Student: A lone tyrosine sits among the charged and aliphatic side chains of this mostly helical site, on a four helix bundle protein from Eubacteriales.

The target is: MKSHTIINKGFQYSIRTAELVRYLQEQKKGFPLSEKLLSCGLEAGMHCRQGEGEKDLHKLAAENIKKADFIIEMAVYAGYLTEKQSLPIREEGSALLELLQQTEKST

The starting nanobody, numbered sequentially along its chain, is: QVQLQESGGGLVQPGGSLRLSCAASGSFFYPGEMGWYRQPPGKQREWVATITSTGKLKYADSVKGRFAISRDNAKNTVYLQMNDLKPEDTAVYYCNAEYLDDNSWGQGTQVTVSS

A model of the two together, with the target as the first chain:
Amino acid sequence: MKSHTIINKGFQYSIRTAELVRYLQEQKKGFPLSEKLLSCGLEAGMHCRQGEGEKDLHKLAAENIKKADFIIEMAVYAGYLTEKQSLPIREEGSALLELLQQTEKST
Amino acid sequence: QVQLQESGGGLVQPGGSLRLSCAASGSFFYPGEMGWYRQPPGKQREWVATITSTGKLKYADSVKGRFAISRDNAKNTVYLQMNDLKPEDTAVYYCNAEYLDDNSWGQGTQVTVSS
């Protein structure tokens, strides 16, 4: 069922983000945007759970995933991650974003 | 912190089939990639198959069409279905999970293909 899939993928996305933030905080002097990334990942998962049947909350989840992905791209560019290390969260975020965008299209 | 446990190895005749299992455990997260490697007698460990966290599948050329990797996310278990087994598939098969600074290996399970 799609709503259970979105909730489960949202929760996994939040956990994946927390694991990534732990790692980023250990690199060099710590990646400066780590707190914002953690917030985006947490809110994405929360809105996926709260947004079952609620189009506006799924839009907020999608926005947080996009913001998180941009921050991850910056972490790769700045040398805090390799591209390979970023793939799990970026691919999982993209898949979740596609599911959320399907629910947005029904206006 | 990912712990891996393989099972399903054994002795099989040429042309036979086996299904290997790799149960992953850890209290915090799912692995990014999981995969299978094998070490034939007297040779270096070689890659066999990979499944990503989103379900993309990759195979070494030597096993394409004969082996199938799959994942049960509810059980955190990865499988390797091995069909049309050949003597050259004889090896210790290892499960691997990799994400960020984590790179975990199982103990290995022996697969022997012999008349």

How do they meet?

Tutor: That tyrosine, target Tyr23, lies against Leu100 and Asp101 of the binder's CDR3 loop. CDR1 meets target Ile15, Arg16 and Glu19, while CDR2 reaches target Glu91 and Glu92. All structures and outcomes here are computed predictions, unverified by measurement.

Student: How does Glu33Tyr rate as an edit to the binder?

Tutor: Beneficial, the predictions say. In CDR1, Glu33 only grazes target Lys84. Tyrosine hydrogen-bonds to that lysine's backbone and rests against both it and target Pro88. The ring probably suits their nonpolar carbons better than a carboxylate does. This mutant becomes the working design.

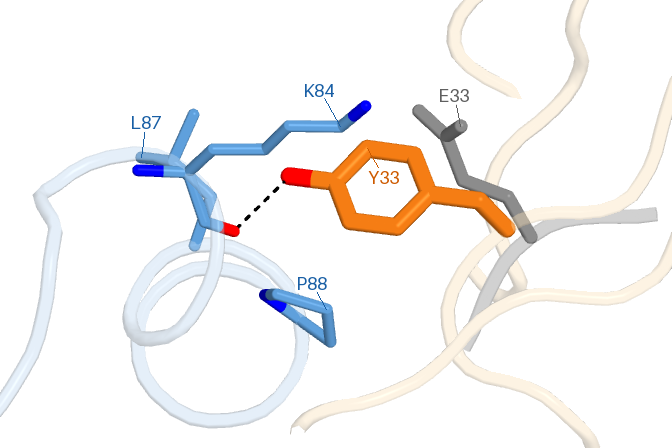
Glu33Tyr is shown with the old side chain gray, the new one orange, and target Lys84, Leu87 and Pro88 blue. Dashes in these pictures mark polar contacts in a single prediction; only those that persist from model to model count as bonds in the text.

Student: Do Phe29Leu and Tyr99Arg together improve recognition of the target?

Tutor: No, predicted recognition worsens sharply. In the working design, Phe29 of CDR1 covers target Ile15 and Glu19, and Tyr99 of CDR3 lies against target Arg16, Glu19 and Pro88. The mutant cannot be placed reliably. An arginine beside target Arg16 might be repelled, but either edit could be responsible, and neither is kept.

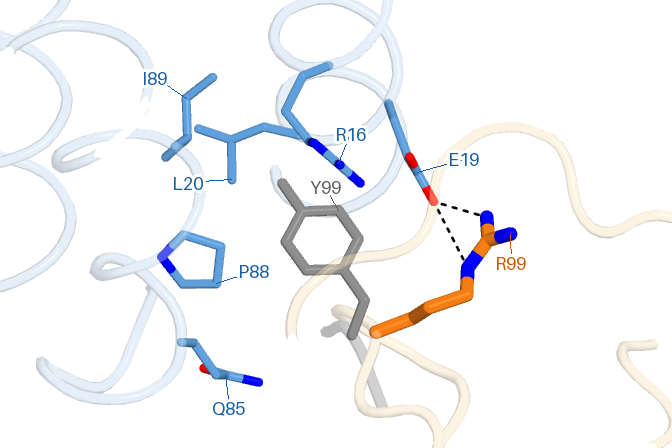
Tyr99Arg is shown with target Arg16, Glu19 and Pro88.

Student: In which direction do Phe29Ser and Tyr30Ile push binding?

Tutor: Upward, as modelled. Binder Ser29 trades the ring's packing for a hydrogen bond to target Glu19, whose carboxylate suits a hydroxyl donor. Binder Ile30 keeps the backbone hydrogen bond to target Arg16 but gives up the tyrosine's contact with target Gln12. Binder Tyr99 also loses its packing against Glu19. The new bond may outweigh these losses, though the edits' shares are unknown. Both carry forward.

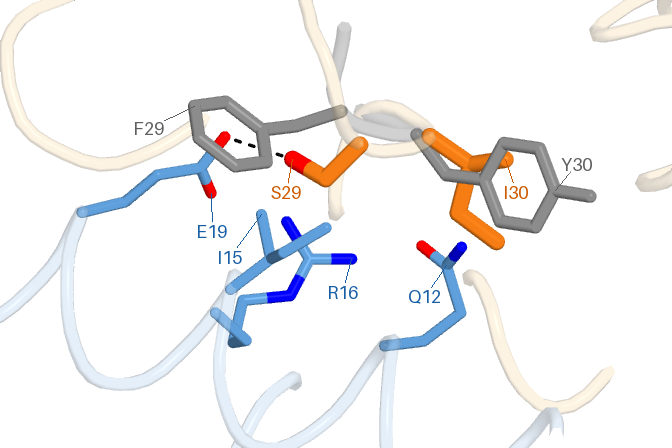
Phe29Ser and Tyr30Ile appear with target Gln12, Ile15, Arg16 and Glu19.

Student: What's the likely effect of Thr52Leu?

Tutor: No real change in predicted binding. Thr52, in CDR2, just brushes target Glu91, whereas the longer leucine reaches target Leu87. Pairing leucines is chemically reasonable, but this contact alone seems to add little. The working design keeps threonine.

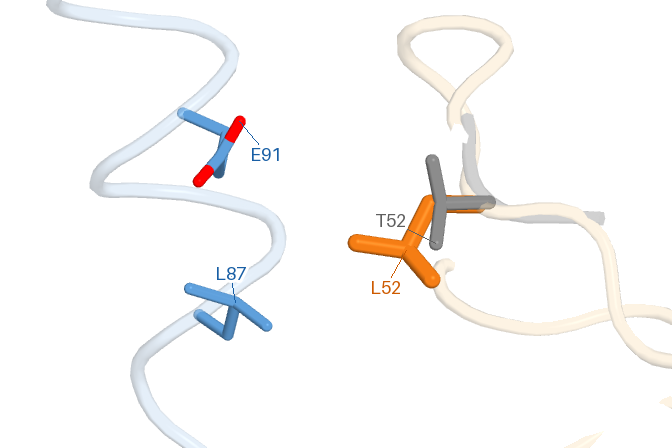
Thr52Leu appears beside target Leu87 and Glu91.

Student: Is the mutant with Ile30Ser and Tyr99Gln an improvement or a regression?

Tutor: A large predicted regression, so it is set aside. Binder Ser30 retains the backbone bond to target Arg16, which needs no particular side chain. Binder Gln99, however, finds no lasting contact where tyrosine lies against target Arg16 and Pro88. That is the visible loss, but serine might also loosen CDR1, so the blame cannot go to glutamine alone.

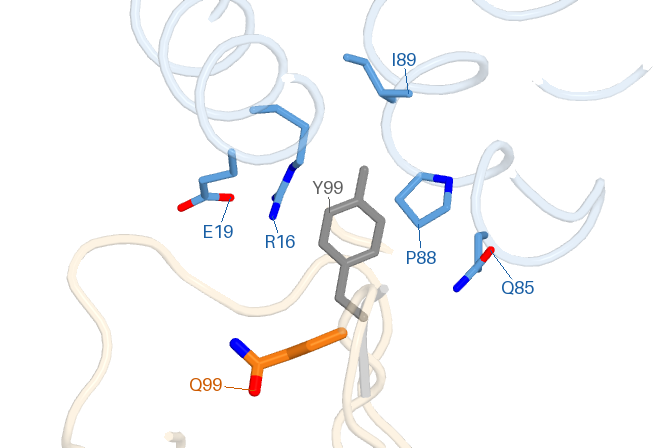
Tyr99Gln is drawn with target Arg16, Glu19 and Pro88.

Student: How would you rate Leu100Arg?

Tutor: Very harmful to predicted binding. Binder Leu100 nestles against target Leu20, Tyr23 and Gln85, with a backbone hydrogen bond to Gln85. With arginine, no dependable bound arrangement emerges. A long, charged side chain probably fits this partly hydrophobic patch poorly, and leucine stays.

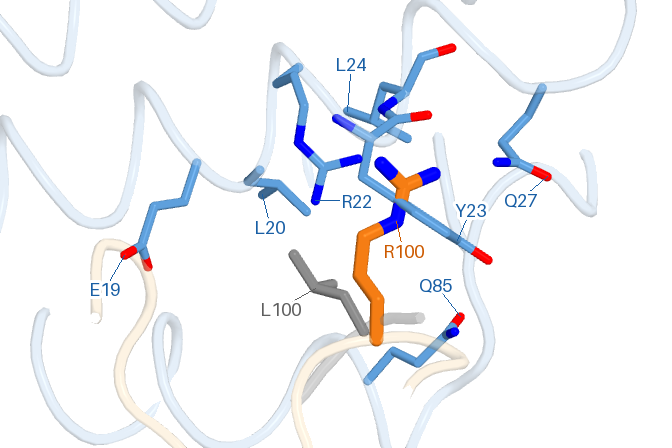
Leu100Arg is overlaid on the working design's pose, near target Leu20, Arg22, Tyr23 and Gln85.

Student: Do Thr54Val and Tyr99Gln confer better recognition?

Tutor: No, predicted recognition is essentially unaffected. In CDR2, valine preserves threonine's packing against target Glu91 and Glu92 but lacks the hydroxyl that bonds to Glu91. Binder Gln99 replaces the ring's packing with a hydrogen bond to target Arg16, while binder Leu100 loses its packing against target Gln85. The gains and losses may cancel. Neither edit is adopted.

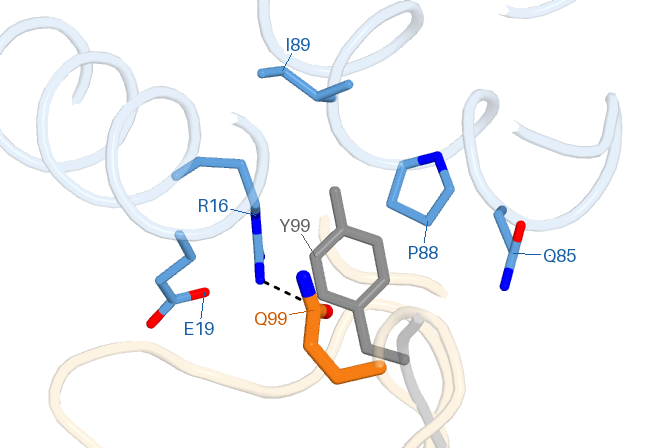
Tyr99Gln appears among target Arg16, Gln85 and Pro88.

Student: Which way do Thr54Gly and Leu100Ser move binding?

Tutor: Steeply downward in the prediction, with no trustworthy placement on the target. Glycine removes the binder side chain that meets target Glu91 and Glu92. Serine is probably too small and polar to replace leucine against target Leu20 and Tyr23. Either loss could matter, and both edits are dropped.

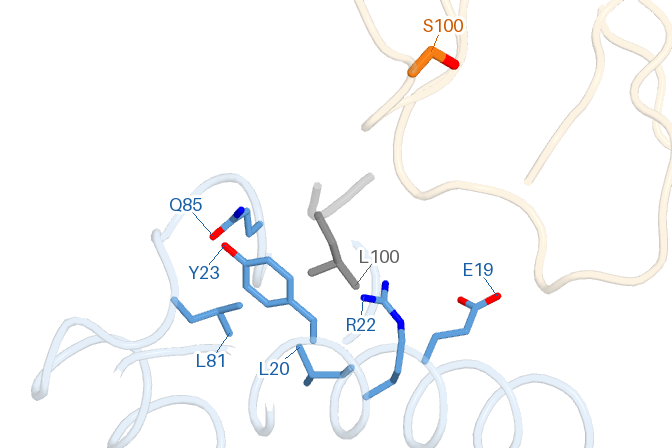
Leu100Ser is overlaid on the working design's pose, near target Leu20, Tyr23 and Gln85.

Student: What should I expect from Thr52His?

Tutor: A predicted loss in binding. The binder's histidine forms a hydrogen bond to target Glu91, which threonine hardly reaches, so the contacts don't explain the result. An added hydrogen bond need not be a net gain, since polar groups give up water to make it. The working design is unchanged.

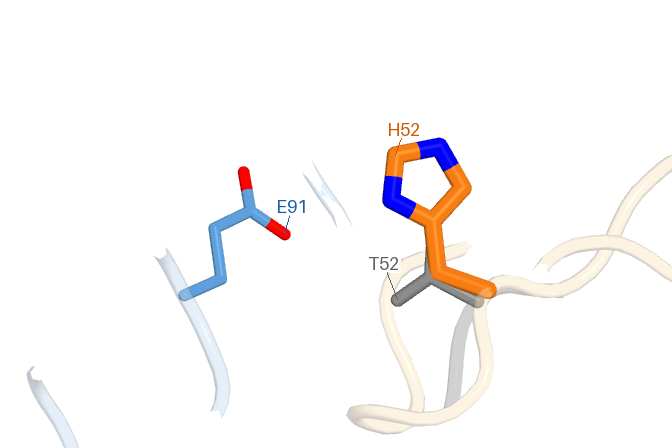
Thr52His is shown beside target Glu91.

Student: Are Ser29Ala and Ser53Thr an improvement or a regression over the working design?

Tutor: Neither; the mutant is predicted to perform on par. Binder Ala29 loses the hydrogen bond to target Glu19 and only skims that helix. In CDR2, Thr53 keeps serine's bond to target Glu92 and adds packing there, while binder Tyr99 gains contact with target Glu19 and Gln85. The extra packing may offset the lost bond. Both serines stay.

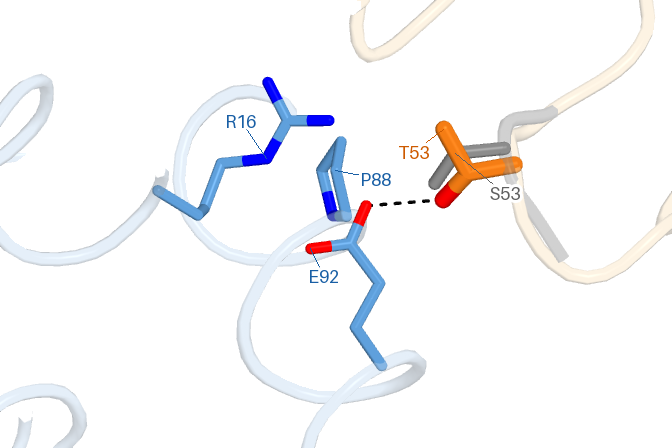
Ser53Thr is drawn with target Arg16, Pro88 and Glu92.

Student: How do Ile30Phe and Tyr99Gln rate together?

Tutor: Harmful, most likely. Binder Phe30 keeps the backbone bond to target Arg16, and binder Gln99 both bonds to and lies against that arginine, though it misses target Pro88. Elsewhere, binder Thr54 loses its bond to target Glu91, and binder Leu100 its packing against target Gln85. The pair may shift how the loops sit, and it is not retained.

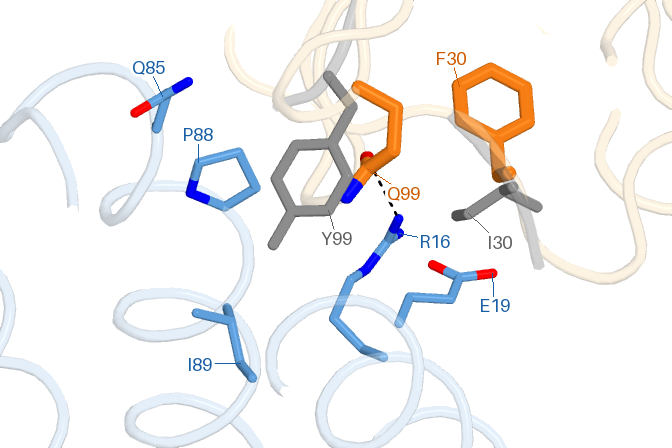
Tyr99Gln and Ile30Phe appear with target Arg16, Gln85 and Pro88.

Student: Does pairing Glu98Asp with Tyr99Gln improve recognition?

Tutor: No, modelled recognition stays about level. In CDR3, the shorter Asp98 preserves the salt bridge to target Lys84, and Gln99 again exchanges ring packing for a hydrogen bond to target Arg16. Glutamine thus seems tolerable in some combinations. Both Tyr99Gln mutants that fare worse also replace binder Ile30, which suggests that isoleucine matters beyond its backbone bond. The working design stands.

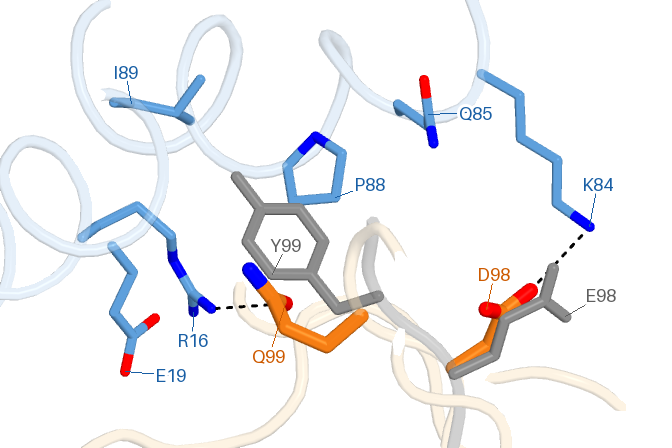
Tyr99Gln and Glu98Asp are shown with target Arg16, Lys84 and Pro88.

Student: In which direction do Ser29Tyr and Thr52Leu push binding?

Tutor: Upward, by prediction, and both join the working design. Binder Tyr29 lies against target Glu19 in place of serine's hydrogen bond. Binder Leu52 now spans target Leu87, Pro88 and Glu91, well beyond threonine's reach. Binder Tyr99 regains contact with Glu19, although binder Asp101 comes near that like charge and binder Thr54 loses its bond to Glu91. Since Thr52Leu alone is neutral, the gain seems to need Tyr29, either by itself or by helping the leucine settle in.

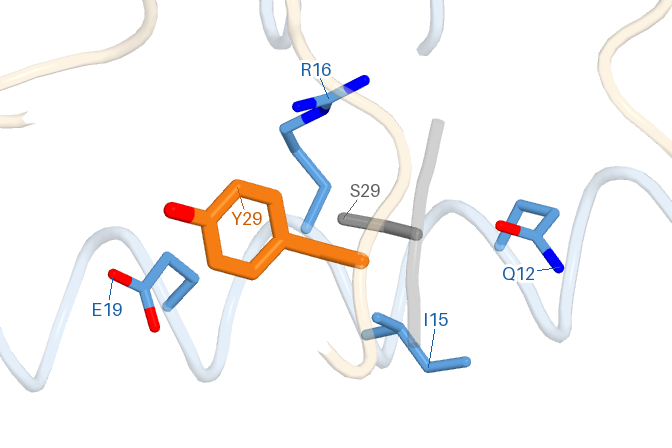
Ser29Tyr is drawn with target Gln12, Ile15, Arg16 and Glu19.

Student: What's the likely effect of Leu100Phe with Asp102Lys?

Tutor: A large loss in predicted binding, so neither is kept. Binder Phe100 retains leucine's contacts with target Glu19, Leu20, Tyr23 and Gln85 and adds target Arg16 and Leu81, but neighbouring binder Tyr99 loses target Arg16 and Pro88. Binder Asp102 has no stable partner, whereas lysine puts a positive charge near target Arg22. Crowding and repulsion are both plausible causes.

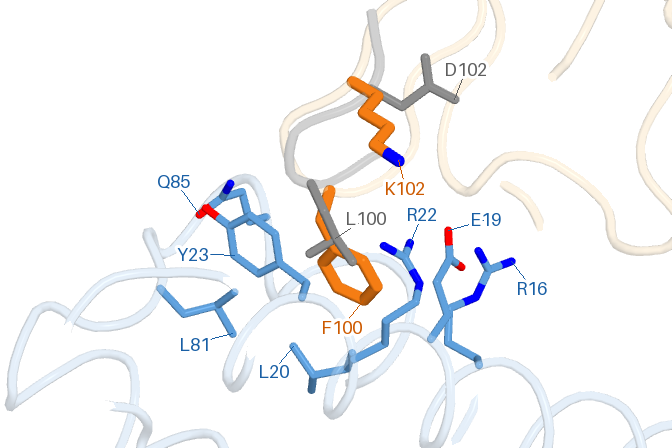
Leu100Phe and Asp102Lys appear with target Leu20, Arg22, Tyr23 and Leu81.

Student: Is Leu57Thr with Leu100Phe an improvement or a regression?

Tutor: A severe regression, as computed. Position 57 in CDR2 makes no persistent target contact with either side chain. Binder Phe100 still meets target Glu19, Leu20 and Tyr23 but loses both packing and backbone bonding to target Gln85. Binder Tyr99 gains a bond to Glu19 while leaving target Pro88, and binder Asp101 moves away from Glu19 but loses its salt bridge to target Arg22. CDR3 appears to be displaced, and the edits are discarded.

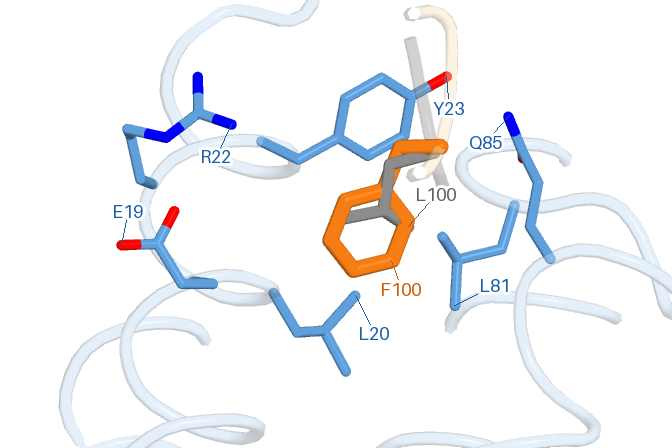
Leu100Phe is shown among target Glu19, Leu20, Arg22, Tyr23 and Gln85.

Student: How does Leu100Phe rate by itself?

Tutor: Very harmful to expected binding, enough that the paired mutants need no other explanation. The binder's ring keeps leucine's packing partners and adds target Leu81, yet the backbone bond to target Gln85 disappears. That bond survives alongside Asp102Lys, so its loss cannot be the whole cause. More likely, the rigid ring fits this patch less well than branched leucine, despite touching more of it. Leucine remains.

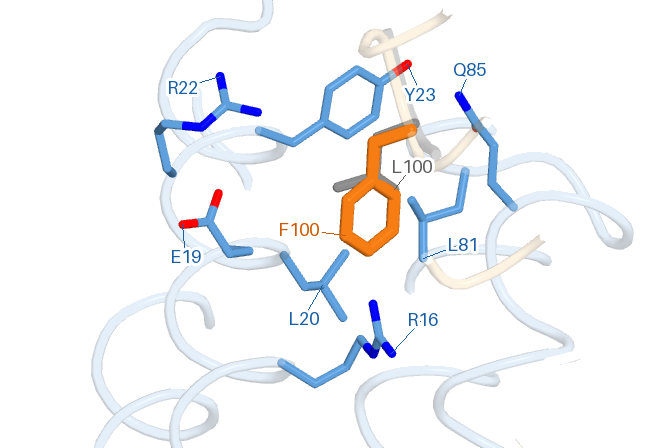
Leu100Phe is drawn with target Leu20, Tyr23, Leu81 and Gln85.

Student: Which design comes out best overall?

Tutor: The working design carrying Phe29Tyr, Tyr30Ile, Glu33Tyr and Thr52Leu relative to the start. It is predicted to bind far better than the starting nanobody, with moderate confidence in the modelled interface.

Its sequence is: QVQLQESGGGLVQPGGSLRLSCAASGSFYIPGYMGWYRQPPGKQREWVATILSTGKLKYADSVKGRFAISRDNAKNTVYLQMNDLKPEDTAVYYCNAEYLDDNSWGQGTQVTVSS

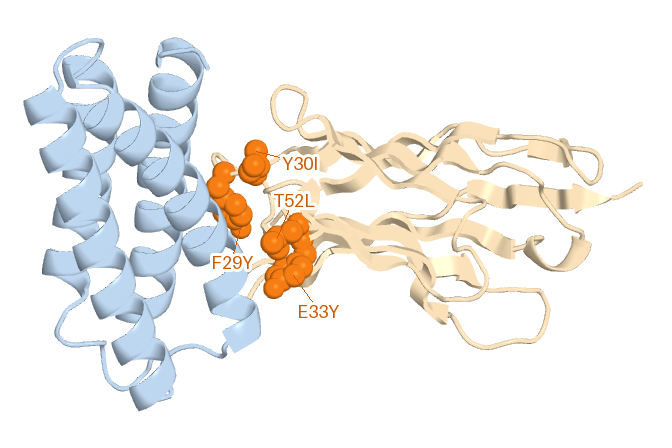
The whole complex shows the target pale blue and the binder pale orange, with binder Tyr29, Ile30, Tyr33 and Leu52 as orange spheres.

Student: So what does this target want from a binder?

Tutor: The predictions most clearly favor leucine at binder position 100, against target Leu20, Tyr23 and Gln85, and tyrosine at 33, against target Lys84 and Pro88. They also favor binder Ile30, and Tyr29 on target Glu19 combined with binder Leu52 near target Leu87. Binder position 99 seems to need a side chain that engages target Arg16, either tyrosine or sometimes glutamine. Around these, the favored design pairs its Glu98, Asp101 and Lys56 with target Lys84, Arg22 and Glu91 respectively, and offers a hydroxyl at 53 to target Glu92.

The predictions disfavor arginine or phenylalanine at binder position 100 and histidine at 52. Serine at 100, arginine at 99, and serine or phenylalanine at 30 also look risky, though that evidence comes only from paired edits.